Researcher: The target is NH(3)-dependent NAD(+) synthetase from Pseudomonas: MQAVQREIAQQLKVQAPFKDQAALEAEVARRVAFIQDCLRNSGLKTLVLGISGGVDSLTAGLLAQRAVQELRASTGDEAYRFIAVRLPYETQFDEHDAQASVDFIEPDERHTVNIGPAVKALANEVAAFEGKAAASRDFVLGNTKARMRMVAQYTIAGAAGGLVIGTDHAAEAVISTPLH

The starting design is a 68-residue minibinder: MSEKAKKRVEAMRKFAREYKDSDPEFFGILLYLLLKKVKKKFPKEESDEIIAAAFDRPDIKEFVRGFL

A model of the two together, with the target as the first chain:
């Protein structure tokens, strides 16, 4: 059993993700450099990211923290910083994963912003529209939560003079333009 | 192993369960970054225990052996 599995793995000599550790480190460096270029081009020095507890936000956060730490080291400018924000909807059970992610990342700043009150307030103000379309209430509410999390991130970035980064692969796509 | 180390093991096992649904390149980057964080955070003996416990599965061990 084990010998056959090892033999198959050996026959696939090319590691699917990277040919060696140097190639892996080069790709990490390229992704970190992309984030750093976004900061330099924006003139901003703070990154903001919502941490969901999934692998995408964890990876983006690890790269973001590395990016600002390296900028501080290379420029001597201590203003380069990363803010990780947990955005629970009240008693969301993904919260344990989000807390573990932030612990791994060790961001310069960590905050929790509960989106529950804001989502509920909006839902109450538009209650007259419930049931008018075929879409379920849960589907509509789920989209409202996702959008409210983005609103929270942009609001924090606006107040802090920062750039919101996306969770789609280490800020390759800065989802939003910062305050300017 | 400390409580902090046990929490790291549990979290890493959870993240490793998601690798099937991820781009292999993306997953390799994540594992590398997690290993670096663990090695920096914990004394060598404890970090070795964390890595061994978290990557107990044969498929993860084979993946990790391939470029670490």
């Amino acid at each position: 059993m084990q010998a056959v599995q090892r033999e198959i793995a050996q026959q696939l000599k090319v590691q699917a993700p990277f040919k060696d550790q140097a190639a892996l480190e080069a790709e990490v460096a390229r992704r970190v450099a992309f984030i750093q270029d976004c900061l330099r081009n924006s003139g901003l020095k703070t990154l903001v990211l919502g941490i969901s507890g999934g692998v995408d936000s964890l990876t983006a956060g690890l790269l973001a923290q590395r990016a600002v730490q390296e900028l501080r080291a290379s420029t001597g400018d201590e203003a380069y910083r990363f803010i990780a924000v947990r955005l629970p909807y009240e008693t969301q059970f993904d919260e344990h994963d989000a807390q573990a992610s932030v612990d791994f990342i060790e961001p310069d700043e960590r905050h929790t912003v509960n989106i529950g009150p804001a989502v509920k307030a909006l839902a109450n103000e538009v209650a007259a529209f419930e049931g008018k379309a075929a879409a379920s209430r849960d589907f509509v509410l789920g989209n409202t939560k996702a959008r409210m999390r983005m609103v929270a991130q942009y609001t924090i970035a606006g107040a802090a003079g920062g750039l919101v980064i996306g969770t789609d692969h280490a800020a390759e796509a800065v989802i939003s333009t910062p305050l300017h | 192993m400390s409580e902090k180390a046990k929490k790291r093991v549990e979290a890493m096992r959870k993240f490793a369960r998601e690798y099937k649904d991820s781009d292999p390149e993306f997953f390799g980057i994540l594992l590398y970054l997690l290993l670096k964080k663990v090695k920096k955070k914990f004394p060598k003996e404890e970090s070795d225990e964390i890595i061994a416990a978290a990557f107990d599965r044969p498929d993860i061990k084979e993946f990790v052996r391939g470029f670490l």

Where does it sit?

Modeller: Its first two helices cover a largely helical site, including target Leu24, Val28, Val55, Leu58, Leu62 and Phe104, with salt bridges to target Arg31, Asp97 and Glu106. Every structure and every change in binding here is a prediction, not a measurement.

Researcher: What do A11K, M12Y, I29M and L34E do? In the binder, Ala11 and Met12 lie by target Phe104, Ile29 meets target Phe18, Val28 and Arg31, and Leu34 meets target Leu58, Leu62 and Phe104.

Modeller: Predicted affinity is far lower, and no reliable pose emerges. Glu34 probably puts a charge against a hydrophobic patch, though the other edits may contribute.

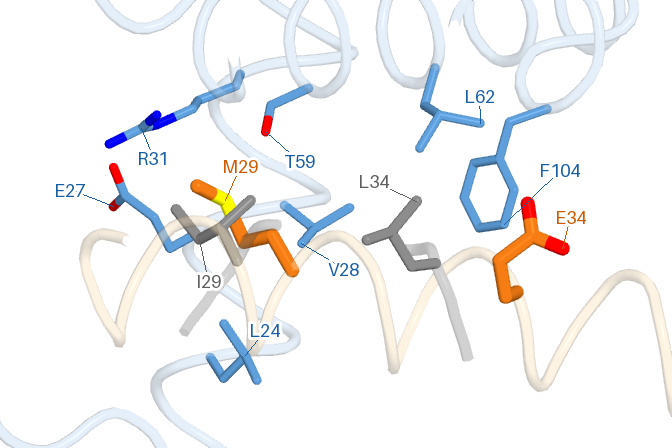
I29M and L34E near target Val28, Arg31, Leu62 and Phe104, with old side chains gray, new ones orange and target residues blue. These views use one predicted model apiece and draw its polar contacts as dashes; the text goes by what most predictions agree on, which may be fewer bonds.

Researcher: And F15E, F26Y, L33I and V38H? Binder Phe15 covers target Val55, Leu58 and Phe104, while Phe26 meets target Val55, Asp56, Thr59 and His169. Leu33 touches target Leu62 and Leu63, and Val38 grazes target Phe104.

Modeller: This mutant scores far below the parent sequence, with no dependable placement. Burying glutamate where a ring lay among nonpolar groups is one plausible cause.

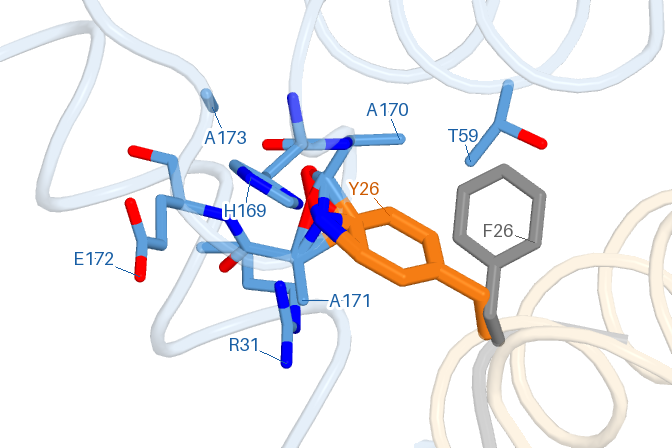
F26Y near target Arg31, Thr59 and His169.

Researcher: What about F26L, L30V and F67T? Beside Phe26, binder Leu30 contacts target Val55, Leu58 and Thr59, and Phe67, in the tail, rests on target Leu24.

Modeller: Predicted affinity is lower. The pose moves, Leu26 keeps only target Thr59, and Val30 loses target Val55, although Thr67 still reaches target Leu24. Shrinking these side chains together may loosen the fit.

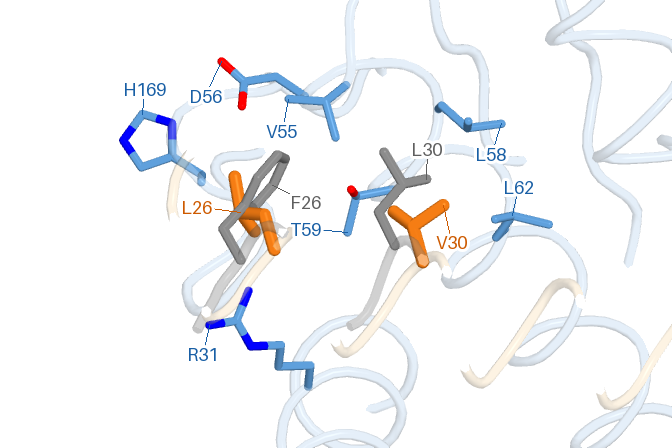
F26L and L30V near target Val55, Leu58 and Thr59.

Researcher: Take R8K, Y19F, D21N and F67Y. Binder Arg8 lies against target Asp103 and Phe104, loop residues Tyr19 and Asp21 make no lasting contact, and Phe67 touches target Leu24.

Modeller: It scores above the parent sequence and replaces it, carrying all four edits forward. Lys8 keeps target Phe104, while Tyr67 spreads over target Pro17, Phe18, Asp20 and Leu24. A ring with a polar tip may suit that partly polar loop, but its effect is not isolated.

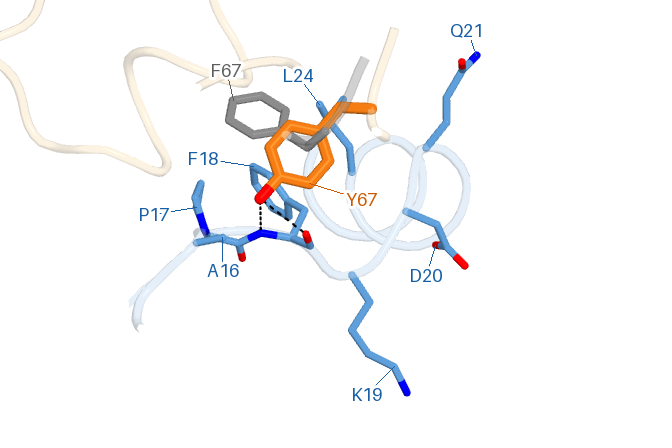
F67Y near target Pro17, Phe18, Asp20 and Leu24.

Researcher: How do F15L, G28L and L68F fare? Binder Phe15 now contacts target Val55, Leu58, Ser101 and Phe104. Gly28 only brushes target Leu24, as Leu68 does target Gln21.

Modeller: Predicted affinity is about unchanged, so the parent sequence stays. Leu15 retains only target Leu58, but Leu28 reaches target Pro17, Phe18 and Leu24, and Phe68 meets target Leu24. Gains and losses may cancel.

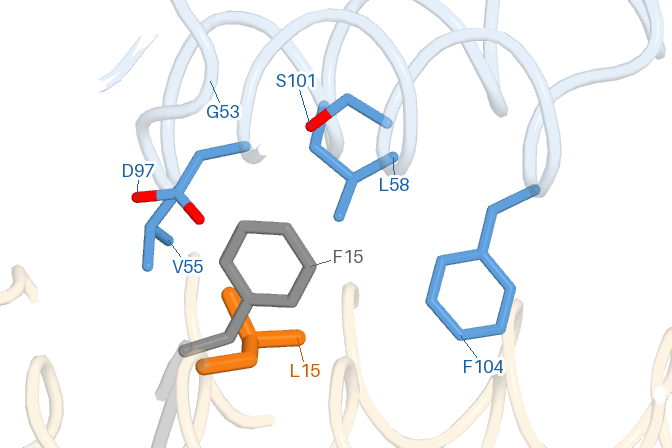
F15L near target Val55, Leu58, Ser101 and Phe104.

Researcher: Suppose F15L comes with L34M and L35I. Binder Leu34 now rests on target Phe104, and Leu35 has no regular partner.

Modeller: That combination scores below the parent sequence. Met34 touches target Leu58 and Phe104, but Leu15 again misses target Ser101 and Phe104. Perhaps the lost ring matters more without new packing from positions 28 and 68.

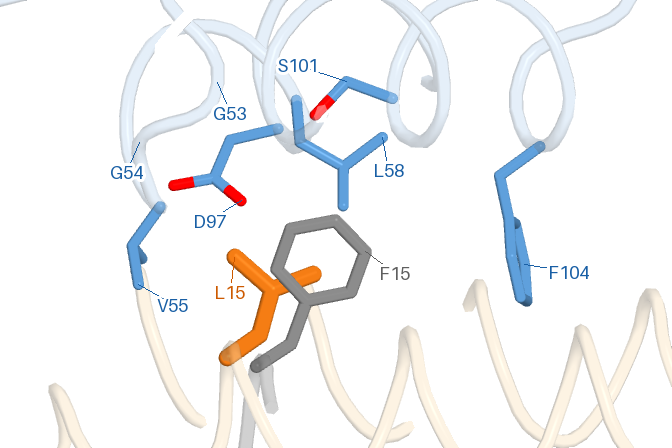
F15L near target Val55, Leu58, Asp97 and Phe104.

Researcher: What of A11Y, L30Q and Y32I? Binder Ala11 touches target Phe104, and Leu30 target Val55, Leu58 and Thr59. Tyr32 lies along target Leu24, Glu25 and Val28, hydrogen bonding to that glutamate.

Modeller: Predicted affinity is much lower, and the binder shifts. Tyr11 gains hydrogen bonds to target Ala100 and Ser101, and Gln30 to target Thr59. However, Gln30 leaves target Leu58, Ile32 keeps only target Leu24, and binder Phe15 loses target Phe104. The polar gains apparently cannot repay the lost packing.

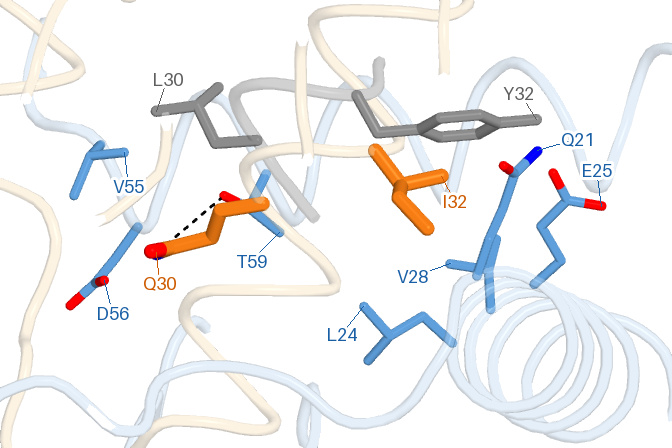
Y32I and L30Q near target Leu24, Glu25, Val28 and Thr59.

Researcher: Consider M12A, E25L, Y32F and K41Q. Besides Tyr32's contacts, binder Met12 touches target Phe104, binder Glu25 meets target Phe18 and pairs with target Arg31, and Lys41 pairs with target Glu106.

Modeller: The mutant falls far below the parent sequence in predicted affinity. The pose changes, Ala12 hardly reaches target Phe104, and Phe32 keeps its packing without the hydrogen bond. Both salt bridges go, though Gln41 hydrogen bonds to target Glu106. These losses may add up.

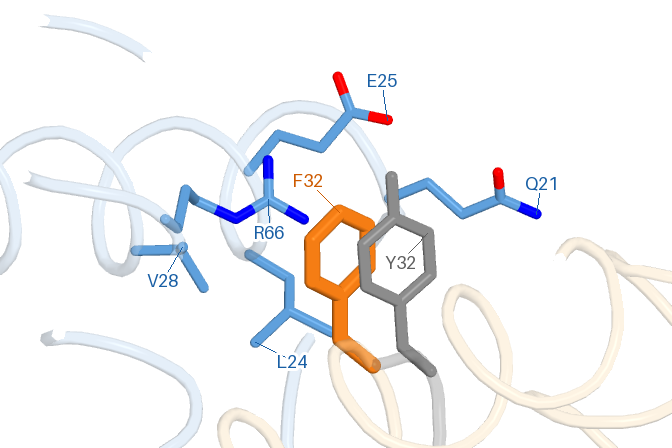
Y32F near target Leu24, Glu25 and Val28.

Researcher: And K14Q, F15Q and L33E? Binder Lys14 forms a salt bridge with target Asp97, Phe15 covers the patch around target Leu58, and Leu33 meets target Leu62 and Leu63.

Modeller: It scores far below the parent sequence, and no convincing complex forms. Polar groups at 15 and 33 would probably shed water with little in return.

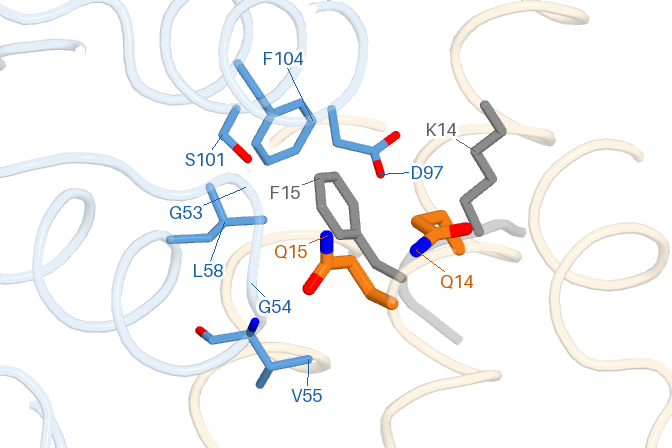
F15Q and K14Q near target Val55, Leu58, Asp97 and Phe104.

Researcher: What happens with K8M, F26L and L30A? Binder Lys8 touches target Phe104, Phe26 now meets target Arg31, Asp56, Thr59 and Ala170, and Leu30 sits on target Val55, Leu58 and Thr59.

Modeller: It scores about level with the parent sequence, which is retained. Met8 and Ala30 make only faint contact, while Leu26 meets target Asp56 and Thr59, with a backbone hydrogen bond to the latter. Binder Ser22 and Phe27 pick up target Val55, possibly compensating. Large side chains at 26 and 30 therefore seem negotiable.

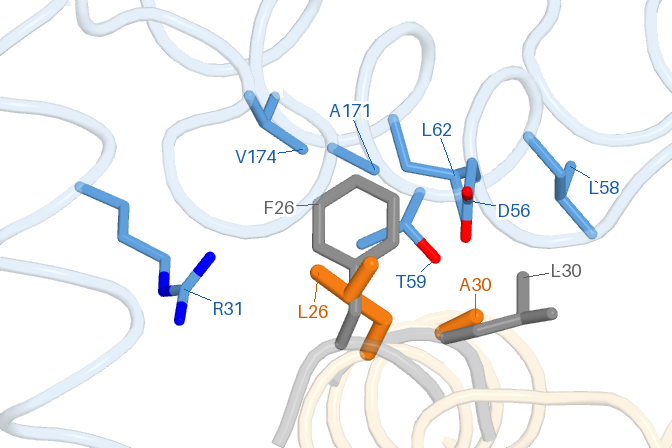
F26L and L30A near target Asp56, Leu58 and Thr59.

Researcher: How about P24Q, E25W and K41Y? Binder Pro24 skims target Pro17, while binder Glu25 and Lys41 pair with target Arg31 and Glu106.

Modeller: Predicted affinity is much lower. Gln24 reaches target Gln15 and Pro17, Trp25 lies on target Pro17 and Phe18, and Tyr41 hydrogen bonds to target Glu106. Again both charge pairs vanish, which may outweigh the added contact.

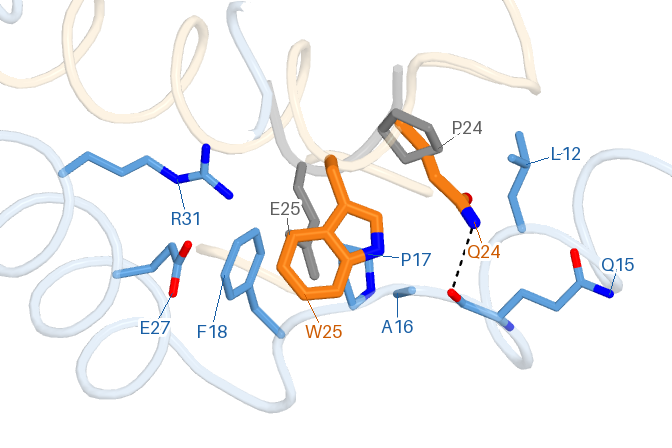
E25W and P24Q near target Gln15, Pro17, Phe18 and Arg31.

Researcher: Now P24L, F26M and L34N. Binder Pro24 is at the edge of target Pro17, Phe26 lies by target Asp56 and Thr59, and Leu34 by target Phe104.

Modeller: This one scores far below the parent sequence and lacks a trustworthy pose. Asparagine suits both helices and nonpolar patches poorly, so position 34 is a suspect. Losing proline near the start of the helix could also matter.

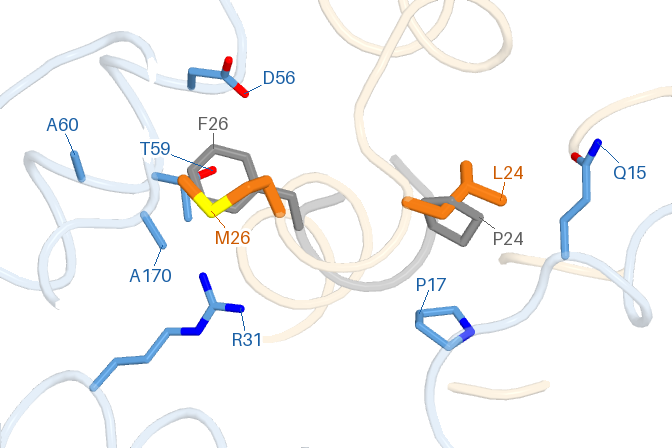
F26M and P24L near target Pro17, Asp56 and Thr59.

Researcher: What do K8L, E18T and S22L change? Binder Lys8 contacts target Phe104, Glu18 rests against target Val55, and Ser22 just grazes that valine.

Modeller: Predicted affinity is far lower. Leu8 keeps target Phe104, and Leu22 meets target Val55 as Thr18 withdraws. Binder Phe15 loses target Phe104, but that also happened in the level-scoring mutant with K8M, so the contacts leave this drop unexplained.

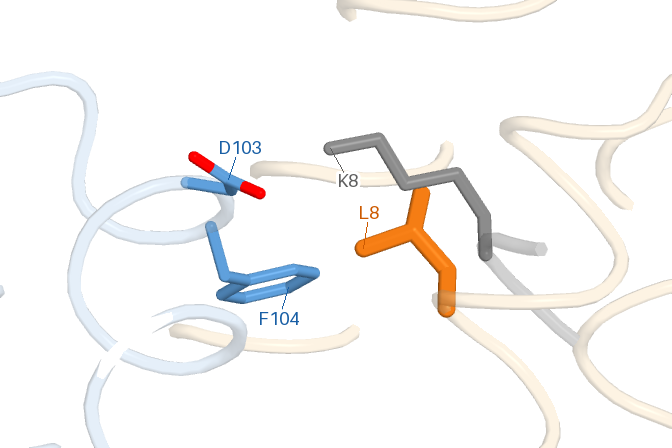
K8L near target Asp103 and Phe104.

Researcher: And G28L, K37A and F63L? Binder Gly28 brushes target Leu24, and Phe63 touches target Pro17. Lys37 contacts target Leu62, hydrogen bonds to target Ile105's backbone and pairs with target Glu106.

Modeller: Predicted affinity is higher, and this becomes the parent sequence. Leu28 settles on target Phe18 and Leu24, while Ala37 and Leu63 scarcely touch the target and binder Tyr32 loses its hydrogen bond. Leucine plausibly fills a hydrophobic gap and steadies the helix, though it shares any credit with the other edits.

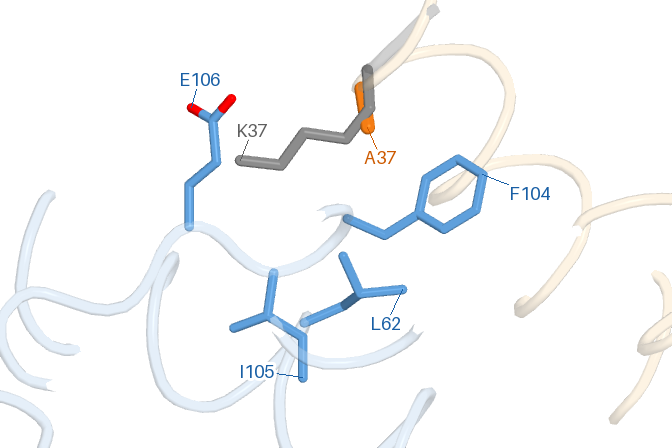
K37A near target Leu62, Ile105 and Glu106.

Researcher: What about L34M, K36E and E49Q? Binder Leu34 contacts target Leu58 and Phe104, Lys36 is just within reach of target Arg66, and Glu49 has no stable contact.

Modeller: It scores far below the parent sequence. Met34 keeps only target Phe104, binder Phe15 loses that ring, and Glu36 forms no salt bridge with target Arg66. Methionine may fit less well here, but the cause is uncertain.

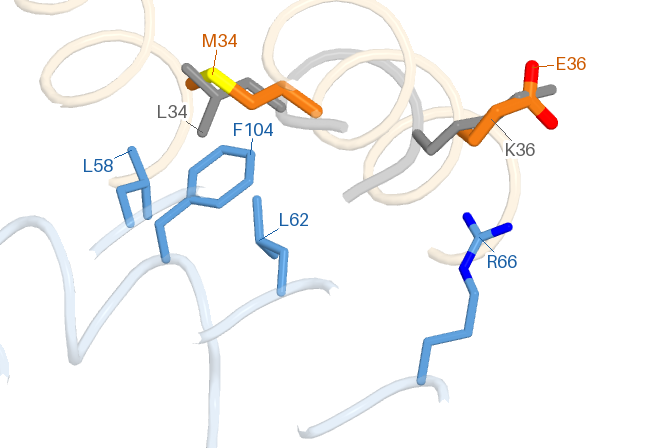
L34M and K36E near target Leu58, Arg66 and Phe104.

Researcher: Which design is best overall?

Modeller: It carries R8K, Y19F, D21N, G28L, K37A, F63L and F67Y, and its predicted affinity is far higher than the starting design's, with a confidently modelled interface: MSEKAKKKVEAMRKFAREFKNSDPEFFLILLYLLLKAVKKKFPKEESDEIIAAAFDRPDIKELVRGYL

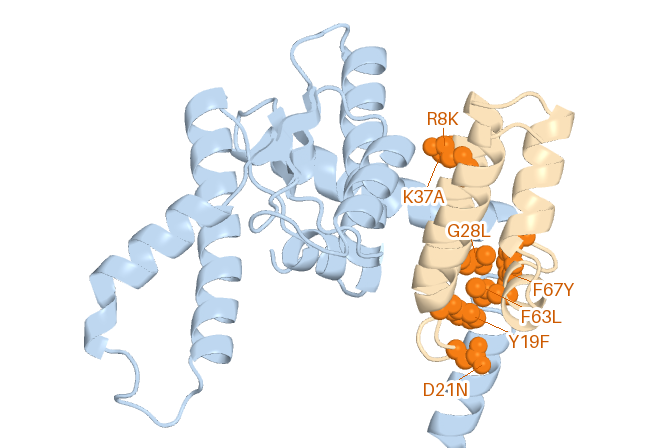
The final complex, with the target pale blue, the binder pale orange and side chains that differ from the start as orange spheres.

Researcher: What does this target want from a binder?

Modeller: The predictions favor broad hydrophobic cover. Binder Met12, Phe15, Leu30, Leu33 and Leu34 span target Val55, Leu58, Leu62 and Phe104, with Phe26 on target Thr59. Binder Leu28, Ile29, Tyr32 and Tyr67 cover the region of target Phe18, Leu24 and Val28. At the rim, binder Lys14 and Lys41 pair with target Asp97 and Glu106, whereas Lys37 appears dispensable.

Smaller nonpolar residues at 15, 26 and 30 are tolerated in some combinations. The predictions disfavor polar or charged residues at 15, 30, 33 and 34, and replacing binder Glu25 and Lys41 together. Since every mutant combines edits, these preferences remain inferences.